Engineer: The target is a DUF4248 domain-containing protein from Bacteroidaceae: MKTEKEEAEEEPFVIRPYLKSELAHKYNPHLPLIYAMQKLRGWIRNNKELYDAMYSGGEGKNDHAYSSRQVRLIVKFLDEP

The starting design is a 79-residue minibinder: NELKELKKKKKELKKRFQAVAEIFKEMEDEIQEEAEKDPGKKEEAEEDLKELEMLYEYVGSAFDDALDVVEKKIEEVEQ

Structure prediction before any mutation:
Amino acid sequence: MKTEKEEAEEEPFVIRPYLKSELAHKYNPHLPLIYAMQKLRGWIRNNKELYDAMYSGGEGKNDHAYSSRQVRLIVKFLDEP
Amino acid sequence: NELKELKKKKKELKKRFQAVAEIFKEMEDEIQEEAEKDPGKKEEAEEDLKELEMLYEYVGSAFDDALDVVEKKIEEVEQ
């Protein structure tokens, strides 16, 4: 008998660019979106190594999406959503 | 004293950013409530929410920049 998790669960997480709101939702799907975005931003900032690496590569803080490089870093430090 | 004041400013910036997030959340709720009352405005509400998310990201980056400045000054004083 398959577990409910195996049958009903999400697609594997794919490393690709995501809108910052999109990735925030994946990490906290039950929070209001603004709070989910706030929480992910806080997690990234509270990890100095991650935060510094995120912005050493030319991506801007004002960008609306995380690049594939940034997503890979986020998953490395925070695990998959 | 300088270090203590800088740490106080860092804490205050974080607190004020949290307060801003709460205002954006209230605005998000208002947009969603309006769409619930009038299904004909659902598409307009989706666009308004996207704009709100983009503005929140912009404000967040400004707070991150302000925090970066304060944290750099703290590091300089601590050396």

What is the site like?

Analyst: The target offers a hydrophobic patch around Leu33, Ile34 and Met37, polar Gln38, and the basic residues Lys20, Arg41, Arg45, Lys48 and Lys61. The binder lays two helices across them. All structures and effects here come from prediction, not measurement. Each design is compared with the incumbent, the best so far, and its mutations carry forward only if it takes over.

Engineer: What happens with S61E, L67E and E71W, in the binder's second helix?

Analyst: Predicted binding is greatly reduced, with no reliable placement of the binder. In the incumbent, Ser61 hydrogen-bonds to the target's Asn62, while Leu67 packs against target Arg45 and Glu71 forms a salt bridge with it. Tryptophan cannot keep that bridge, but the other mutations may also be responsible.

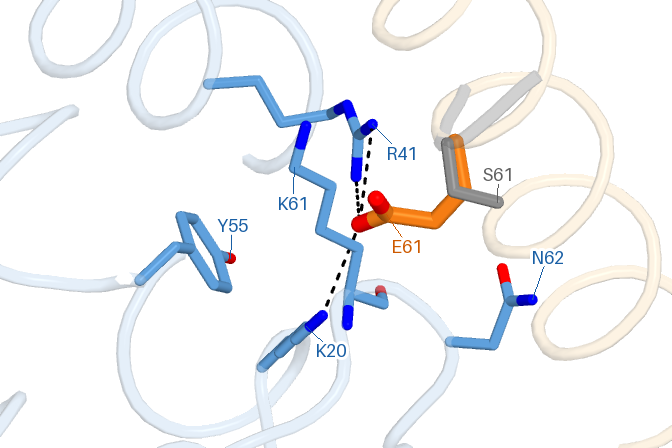
S61E near target Lys20, Lys61 and Asn62, with the old side chain gray, the new one orange and target residues blue. Each close-up shows one of several predicted models, with close polar atoms joined by dashes; the discussion ignores those that don't recur across predictions.

Engineer: And M54F, E57K and L67F?

Analyst: Predicted binding is sharply reduced, and the pose becomes uncertain. The binder's Met54 and Leu67 ordinarily rest on target His64 and Arg45. Its Glu57 pairs with target Arg41 beside Lys20, so lysine there plausibly turns attraction into repulsion, though the bulky phenylalanines could contribute.

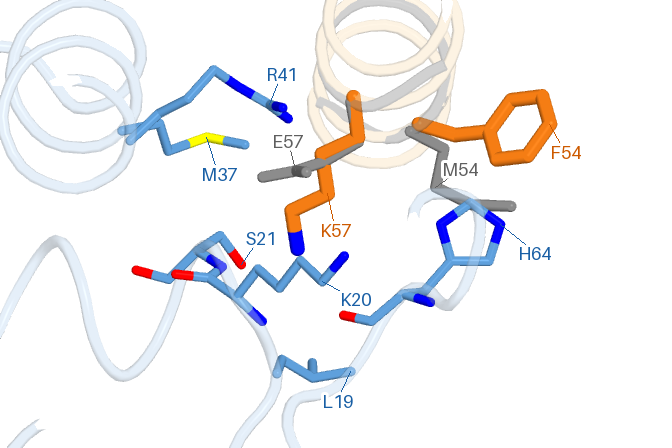
E57K and M54F on the incumbent's pose, near target Lys20, Arg41 and His64.

Engineer: What about F17Y and E22R in the first helix, with D64Y in the second?

Analyst: They leave predicted binding greatly reduced, without a dependable complex. The incumbent's Phe17 lies against target Arg41, and its Glu22 only grazes target Tyr35. Its Asp64 bridges target Arg41 and Arg45, so a large, neutral tyrosine there is a suspect, though not an isolated one.

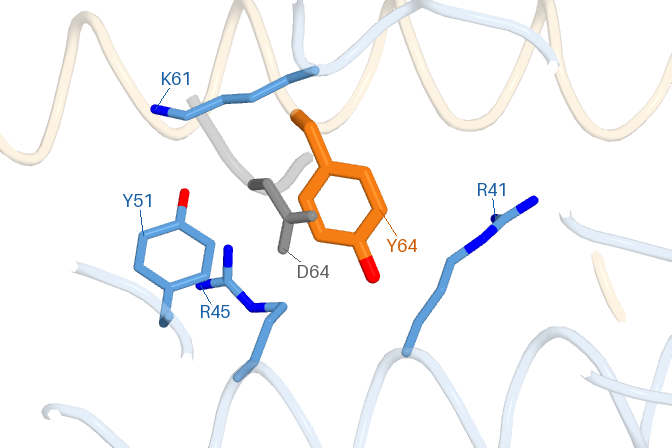
D64Y among target Arg41, Arg45, Tyr51 and Lys61.

Engineer: How does F17Y fare with F24W and Y58Q?

Analyst: Predicted binding is plainly reduced. Binder Tyr17 sits on target Gln38 instead of Arg41, while binder Tyr56 leaves Gln38. Trp24 keeps phenylalanine's contact with target Ile34, but Gln58 scarcely reaches target Asn62, where tyrosine packed. Looser packing may explain the decline.

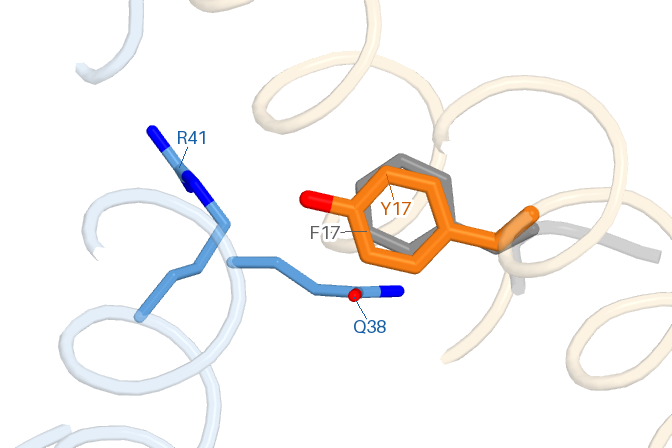
F17Y beside target Gln38 and Arg41.

Engineer: What does Q18D do alone, in the first helix?

Analyst: Predicted binding is clearly improved, making this the incumbent. Aspartate keeps glutamine's hydrogen bond to target Gln38. Binder Phe17 now packs on Gln38 too, and binder Tyr56 hydrogen-bonds to its side chain and backbone. The shorter residue may let its neighbors settle closer.

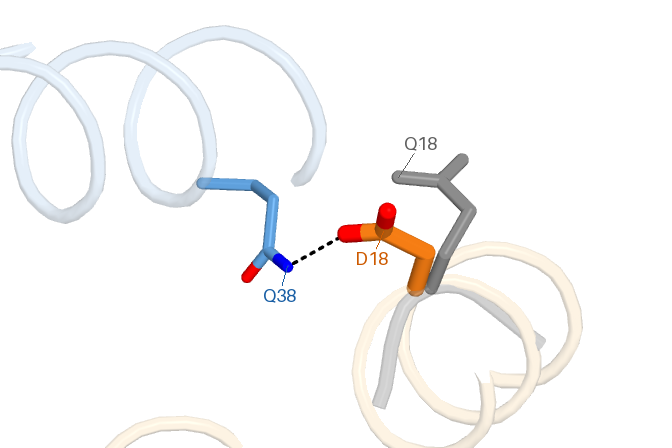
Q18D beside target Gln38.

Engineer: Suppose we add D18S, Y58E and G60R?

Analyst: Predicted binding is heavily reduced, and no trustworthy pose emerges. The mutations replace the binder's Asp18, bonded to target Gln38, and Tyr58, resting on target Asn62 and His64. They also put a long, positive side chain at Gly60, right by target Arg41. Any of these could hurt.

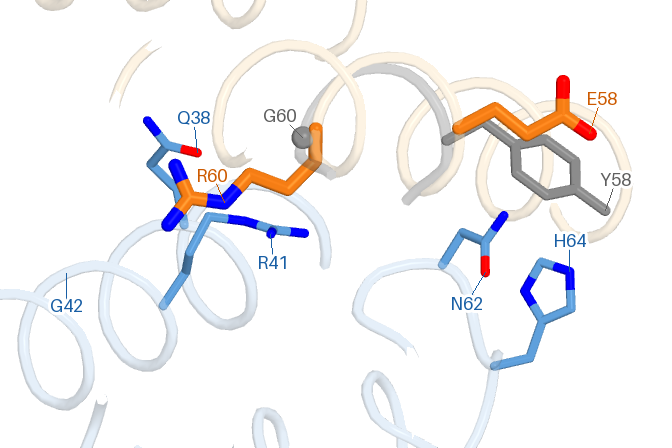
Y58E and G60R on the incumbent's pose, near target Arg41, Asn62 and His64.

Engineer: What comes of N1S with D64N?

Analyst: The result is greatly reduced predicted binding, with the binder's position unresolved. Its terminal Asn1 has no lasting target contact, so suspicion falls on position 64. Asparagine keeps aspartate's shape but lacks the charge that pairs with target Arg41 and Arg45, which this incumbent seems to need.

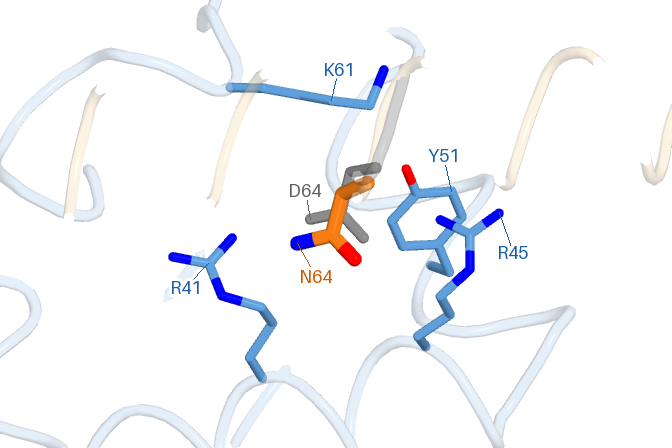
D64N on the incumbent's pose, among target Arg41, Arg45 and Lys61.

Engineer: And D18E?

Analyst: Predicted binding is clearly reduced. Glutamate hardly meets target Gln38, and the contacts that binder Phe17 and Tyr56 gained there disappear. Glutamate shares aspartate's charge and glutamine's length, so a short reach appears to matter more than charge alone.

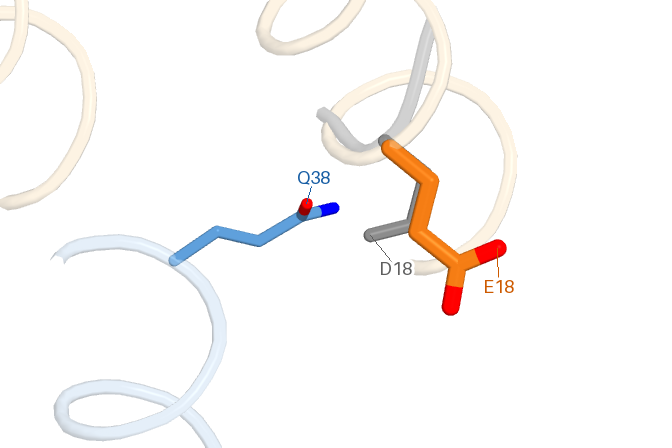
D18E beside target Gln38.

Engineer: What about D64A with E71K?

Analyst: Together they leave predicted binding sharply reduced and the docking uncertain. Binder Asp64 and Glu71 both pair with target Arg45 in the incumbent. Alanine removes a negative charge and lysine reverses another, probably a poor match for this basic surface.

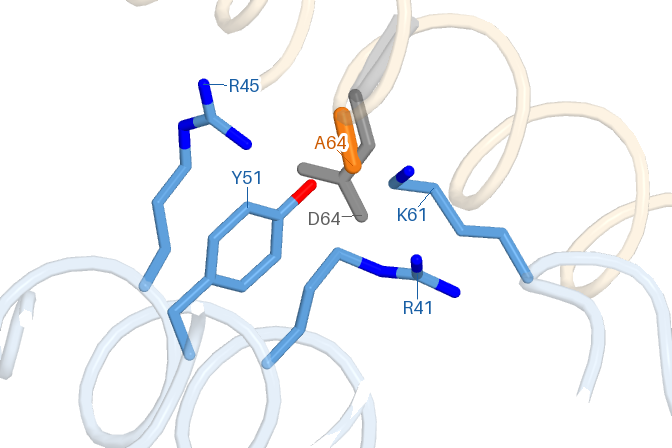
D64A on the incumbent's pose, among target Arg41, Arg45 and Lys61.

Engineer: How do A21L and D64L fare?

Analyst: Predicted binding is greatly reduced, with no convincing arrangement. Binder Ala21 fits against target Gln38, where leucine may be too large. Leucine at binder position 64 can neither pair with nor hydrogen-bond to the target's arginines through its side chain. The effects cannot be separated.

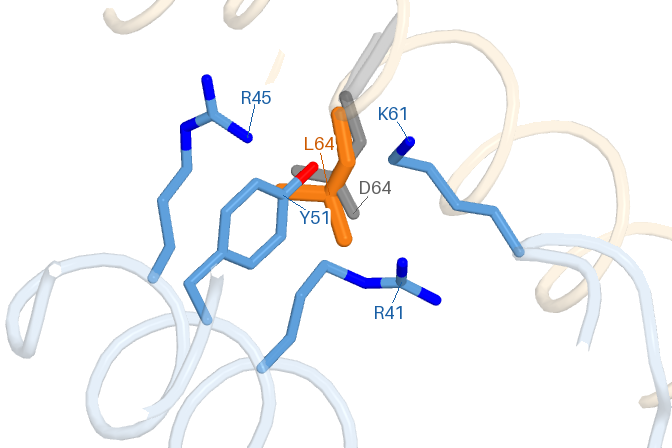
D64L on the incumbent's pose, among target Arg41, Arg45 and Lys61.

Engineer: What does K25A do in the first helix?

Analyst: Predicted binding is essentially unchanged, so the incumbent stays. Binder Lys25 lies against target Pro32, Ile34 and Tyr35, and alanine gives up only Pro32. The long chain and its charge seem to add little.

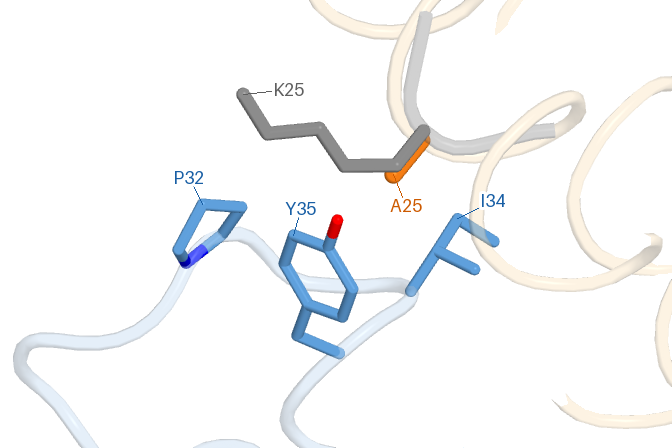
K25A near target Pro32, Ile34 and Tyr35.

Engineer: And Y56K, L67F and D68A, in the second helix?

Analyst: Predicted binding is severely reduced, leaving no credible pose. The incumbent's Tyr56 covers target Ile34, Met37 and Gln38, and its Leu67 rests on target Arg45. Its Asp68 bridges target Arg45 and Lys61 and hydrogen-bonds to Tyr51. Losing the ring or the acid could each be costly.

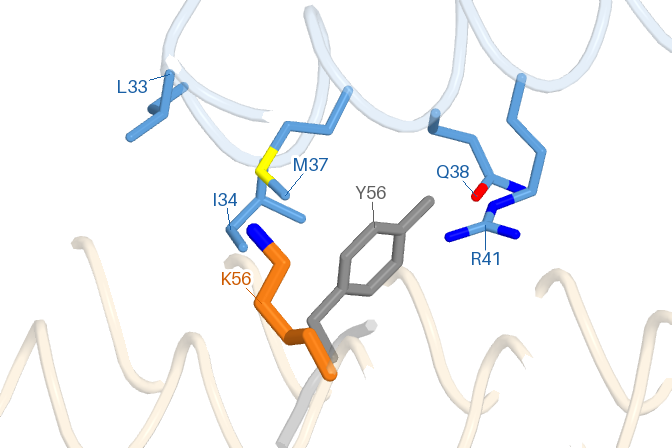
Y56K on the incumbent's pose, near target Ile34, Met37 and Gln38.

Engineer: What happens with F17D, L49Y and E53V?

Analyst: Predicted binding is plainly improved, and all three enter the incumbent. Binder Asp17 trades phenylalanine's packing for a salt bridge with target Arg41. Tyr49 reaches target Leu33, where leucine made no stable contact. Val53 gives up glutamate's contacts with target Ser21 and Leu33 to pack on Met37.

Binder Tyr56 also switches its hydrogen bonding from target Gln38 to Arg41, and binder Glu57 leaves target Lys20 and bonds to His64. Better matching of both charge and hydrophobic surface is a reasonable explanation, but no single mutation earns the credit.

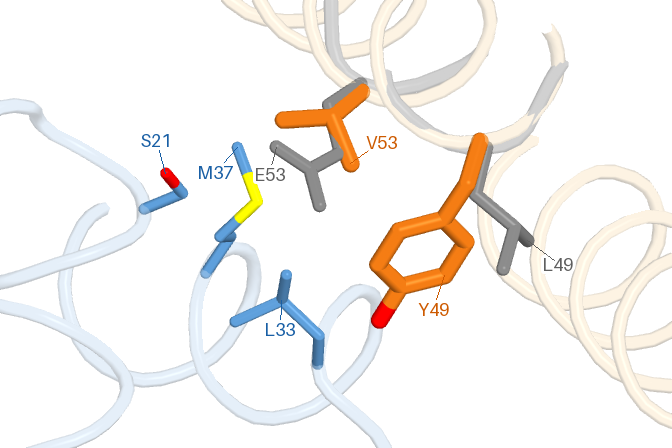
E53V and L49Y near target Ser21, Leu33 and Met37.

Engineer: What about F24H with K25F?

Analyst: Predicted binding is clearly reduced. Binder His24 still meets target Ile34, while Phe25 keeps target Pro32 and Tyr35 but loses Ile34. Polar histidine may cover that hydrophobic residue less well, or the new ring at 25 may fit poorly.

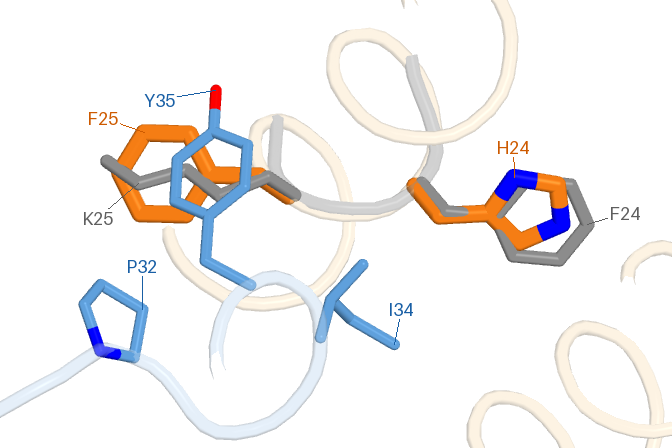
K25F and F24H near target Pro32, Ile34 and Tyr35.

Engineer: And S61D alone?

Analyst: It leaves predicted binding about unchanged and is not kept. Serine touched target Lys61 and hydrogen-bonded to Asn62, whereas aspartate forms a salt bridge with target Lys20 and rests on Asn62. Binder Val53 and Glu57 gain packing, but binder Tyr58 leaves target Asn62, and binder Asp64 and Asp65 lose target Lys61. Gains and losses apparently cancel.

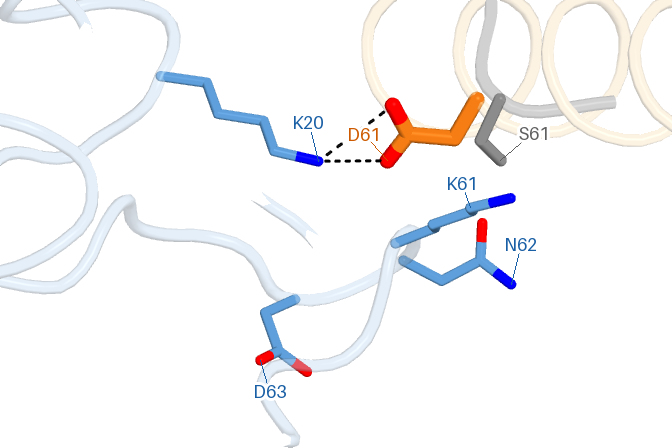
S61D near target Lys20, Lys61 and Asn62.

Engineer: What if S61D comes with D64N?

Analyst: Predicted binding is clearly improved, and this becomes the incumbent. Binder Asp61 again pairs with target Lys20. Binder Asn64 gives up aspartate's salt bridges but packs on and hydrogen-bonds to target Arg41, keeping a backbone hydrogen bond with Arg45.

Since S61D alone is neutral, D64N makes the difference here, despite the earlier decline alongside N1S. Perhaps binder Asp17 now satisfies Arg41, and with Asp61 nearby, a neutral residue at 64 eases crowding among the acids.

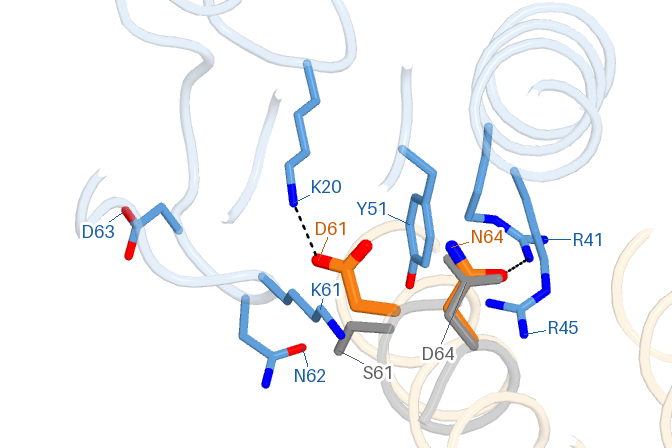
D64N and S61D among target Lys20, Arg41, Arg45 and Lys61.

Engineer: What does E57K do alone?

Analyst: Predicted binding is drastically reduced, and the binder has no reliable pose. Its Glu57 lies against target Lys20, Met37 and His64, hydrogen-bonding to the histidine. Lysine probably forfeits that bond and repels Lys20. This mutation could also account for the earlier decline with M54F and L67F.

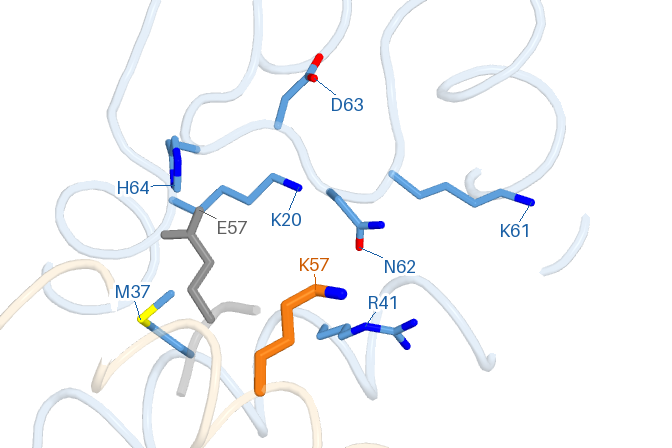
E57K near target Lys20, Met37, Arg41 and His64.

Engineer: How about K25W with A62N?

Analyst: The pair leaves predicted binding greatly reduced and the complex ill-defined. Binder Lys25 rests on target Pro32 and Tyr35, while binder Ala62 only brushes target Asn62. Tryptophan may be too bulky, or asparagine may weaken the second helix. The contacts do not settle it.

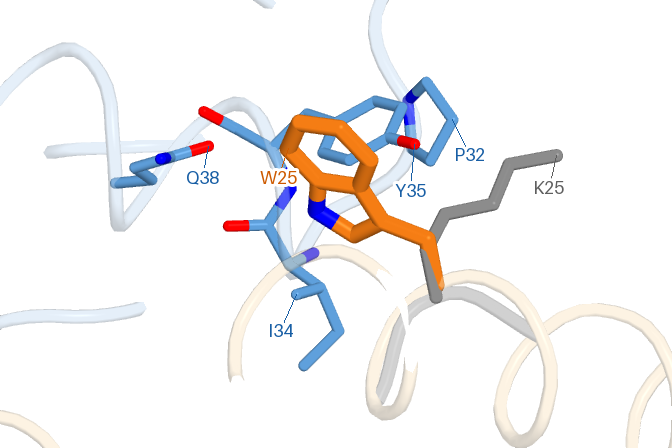
K25W on the incumbent's pose, near target Pro32, Ile34 and Tyr35.

Engineer: And E28R, in the first helix?

Analyst: Predicted binding is plainly reduced. Binder Glu28 hydrogen-bonds to the backbone of target Leu33 and Ile34, where a helix begins. Exposed amide groups at such a spot generally suit an acid. Arginine merely packs there, and binder Tyr49 and Val53 lose Leu33, which new contacts elsewhere apparently cannot offset.

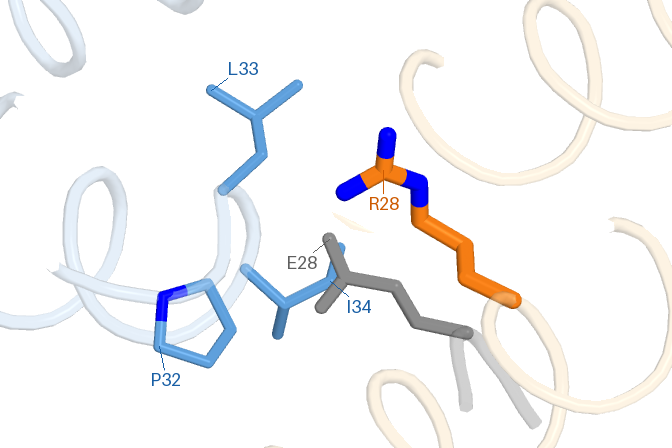
E28R near target Pro32, Leu33 and Ile34.

Engineer: Which design is best overall?

Analyst: The one carrying F17D, Q18D, L49Y, E53V, S61D and D64N. Its predicted binding is greatly improved over the start, and its interface is modelled with confidence.

Its sequence is: NELKELKKKKKELKKRDDAVAEIFKEMEDEIQEEAEKDPGKKEEAEEDYKELVMLYEYVGDAFNDALDVVEKKIEEVEQ

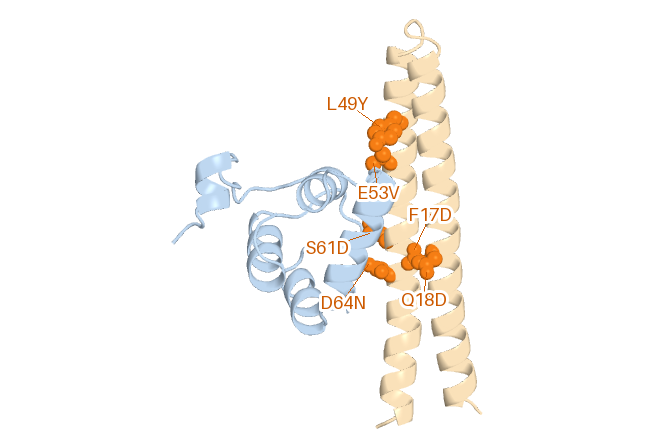
The final complex, with the target pale blue, the binder pale orange and side chains that differ from the start as orange spheres.

Engineer: So what does this target want from a binder?

Analyst: The predictions favor acids facing its basic residues: binder Asp17 at target Arg41, Glu57 and Asp61 near Lys20, Asp68 and Glu71 at Arg45, and Glu75 at Lys48. They also favor covering target Leu33, Ile34 and Met37 with binder Phe24, Tyr49, Val53 and Tyr56. The support is direct for Glu57, while the rest comes mainly from contacts or combined mutations.

Polar contacts need the right fit. Short aspartate at binder position 18 suits target Gln38, and glutamate at 28 suits the backbone of target Leu33 and Ile34. Position 64 depends on context, with asparagine favored in the design that has Asp17 and Asp61, and aspartate the safer choice without them.

The predictions argue against lysine at binder position 57, arginine at 28 and longer side chains at 18. Less certainly, they discourage hydrophobic residues at 64 and large rings at 25, where alanine is tolerated.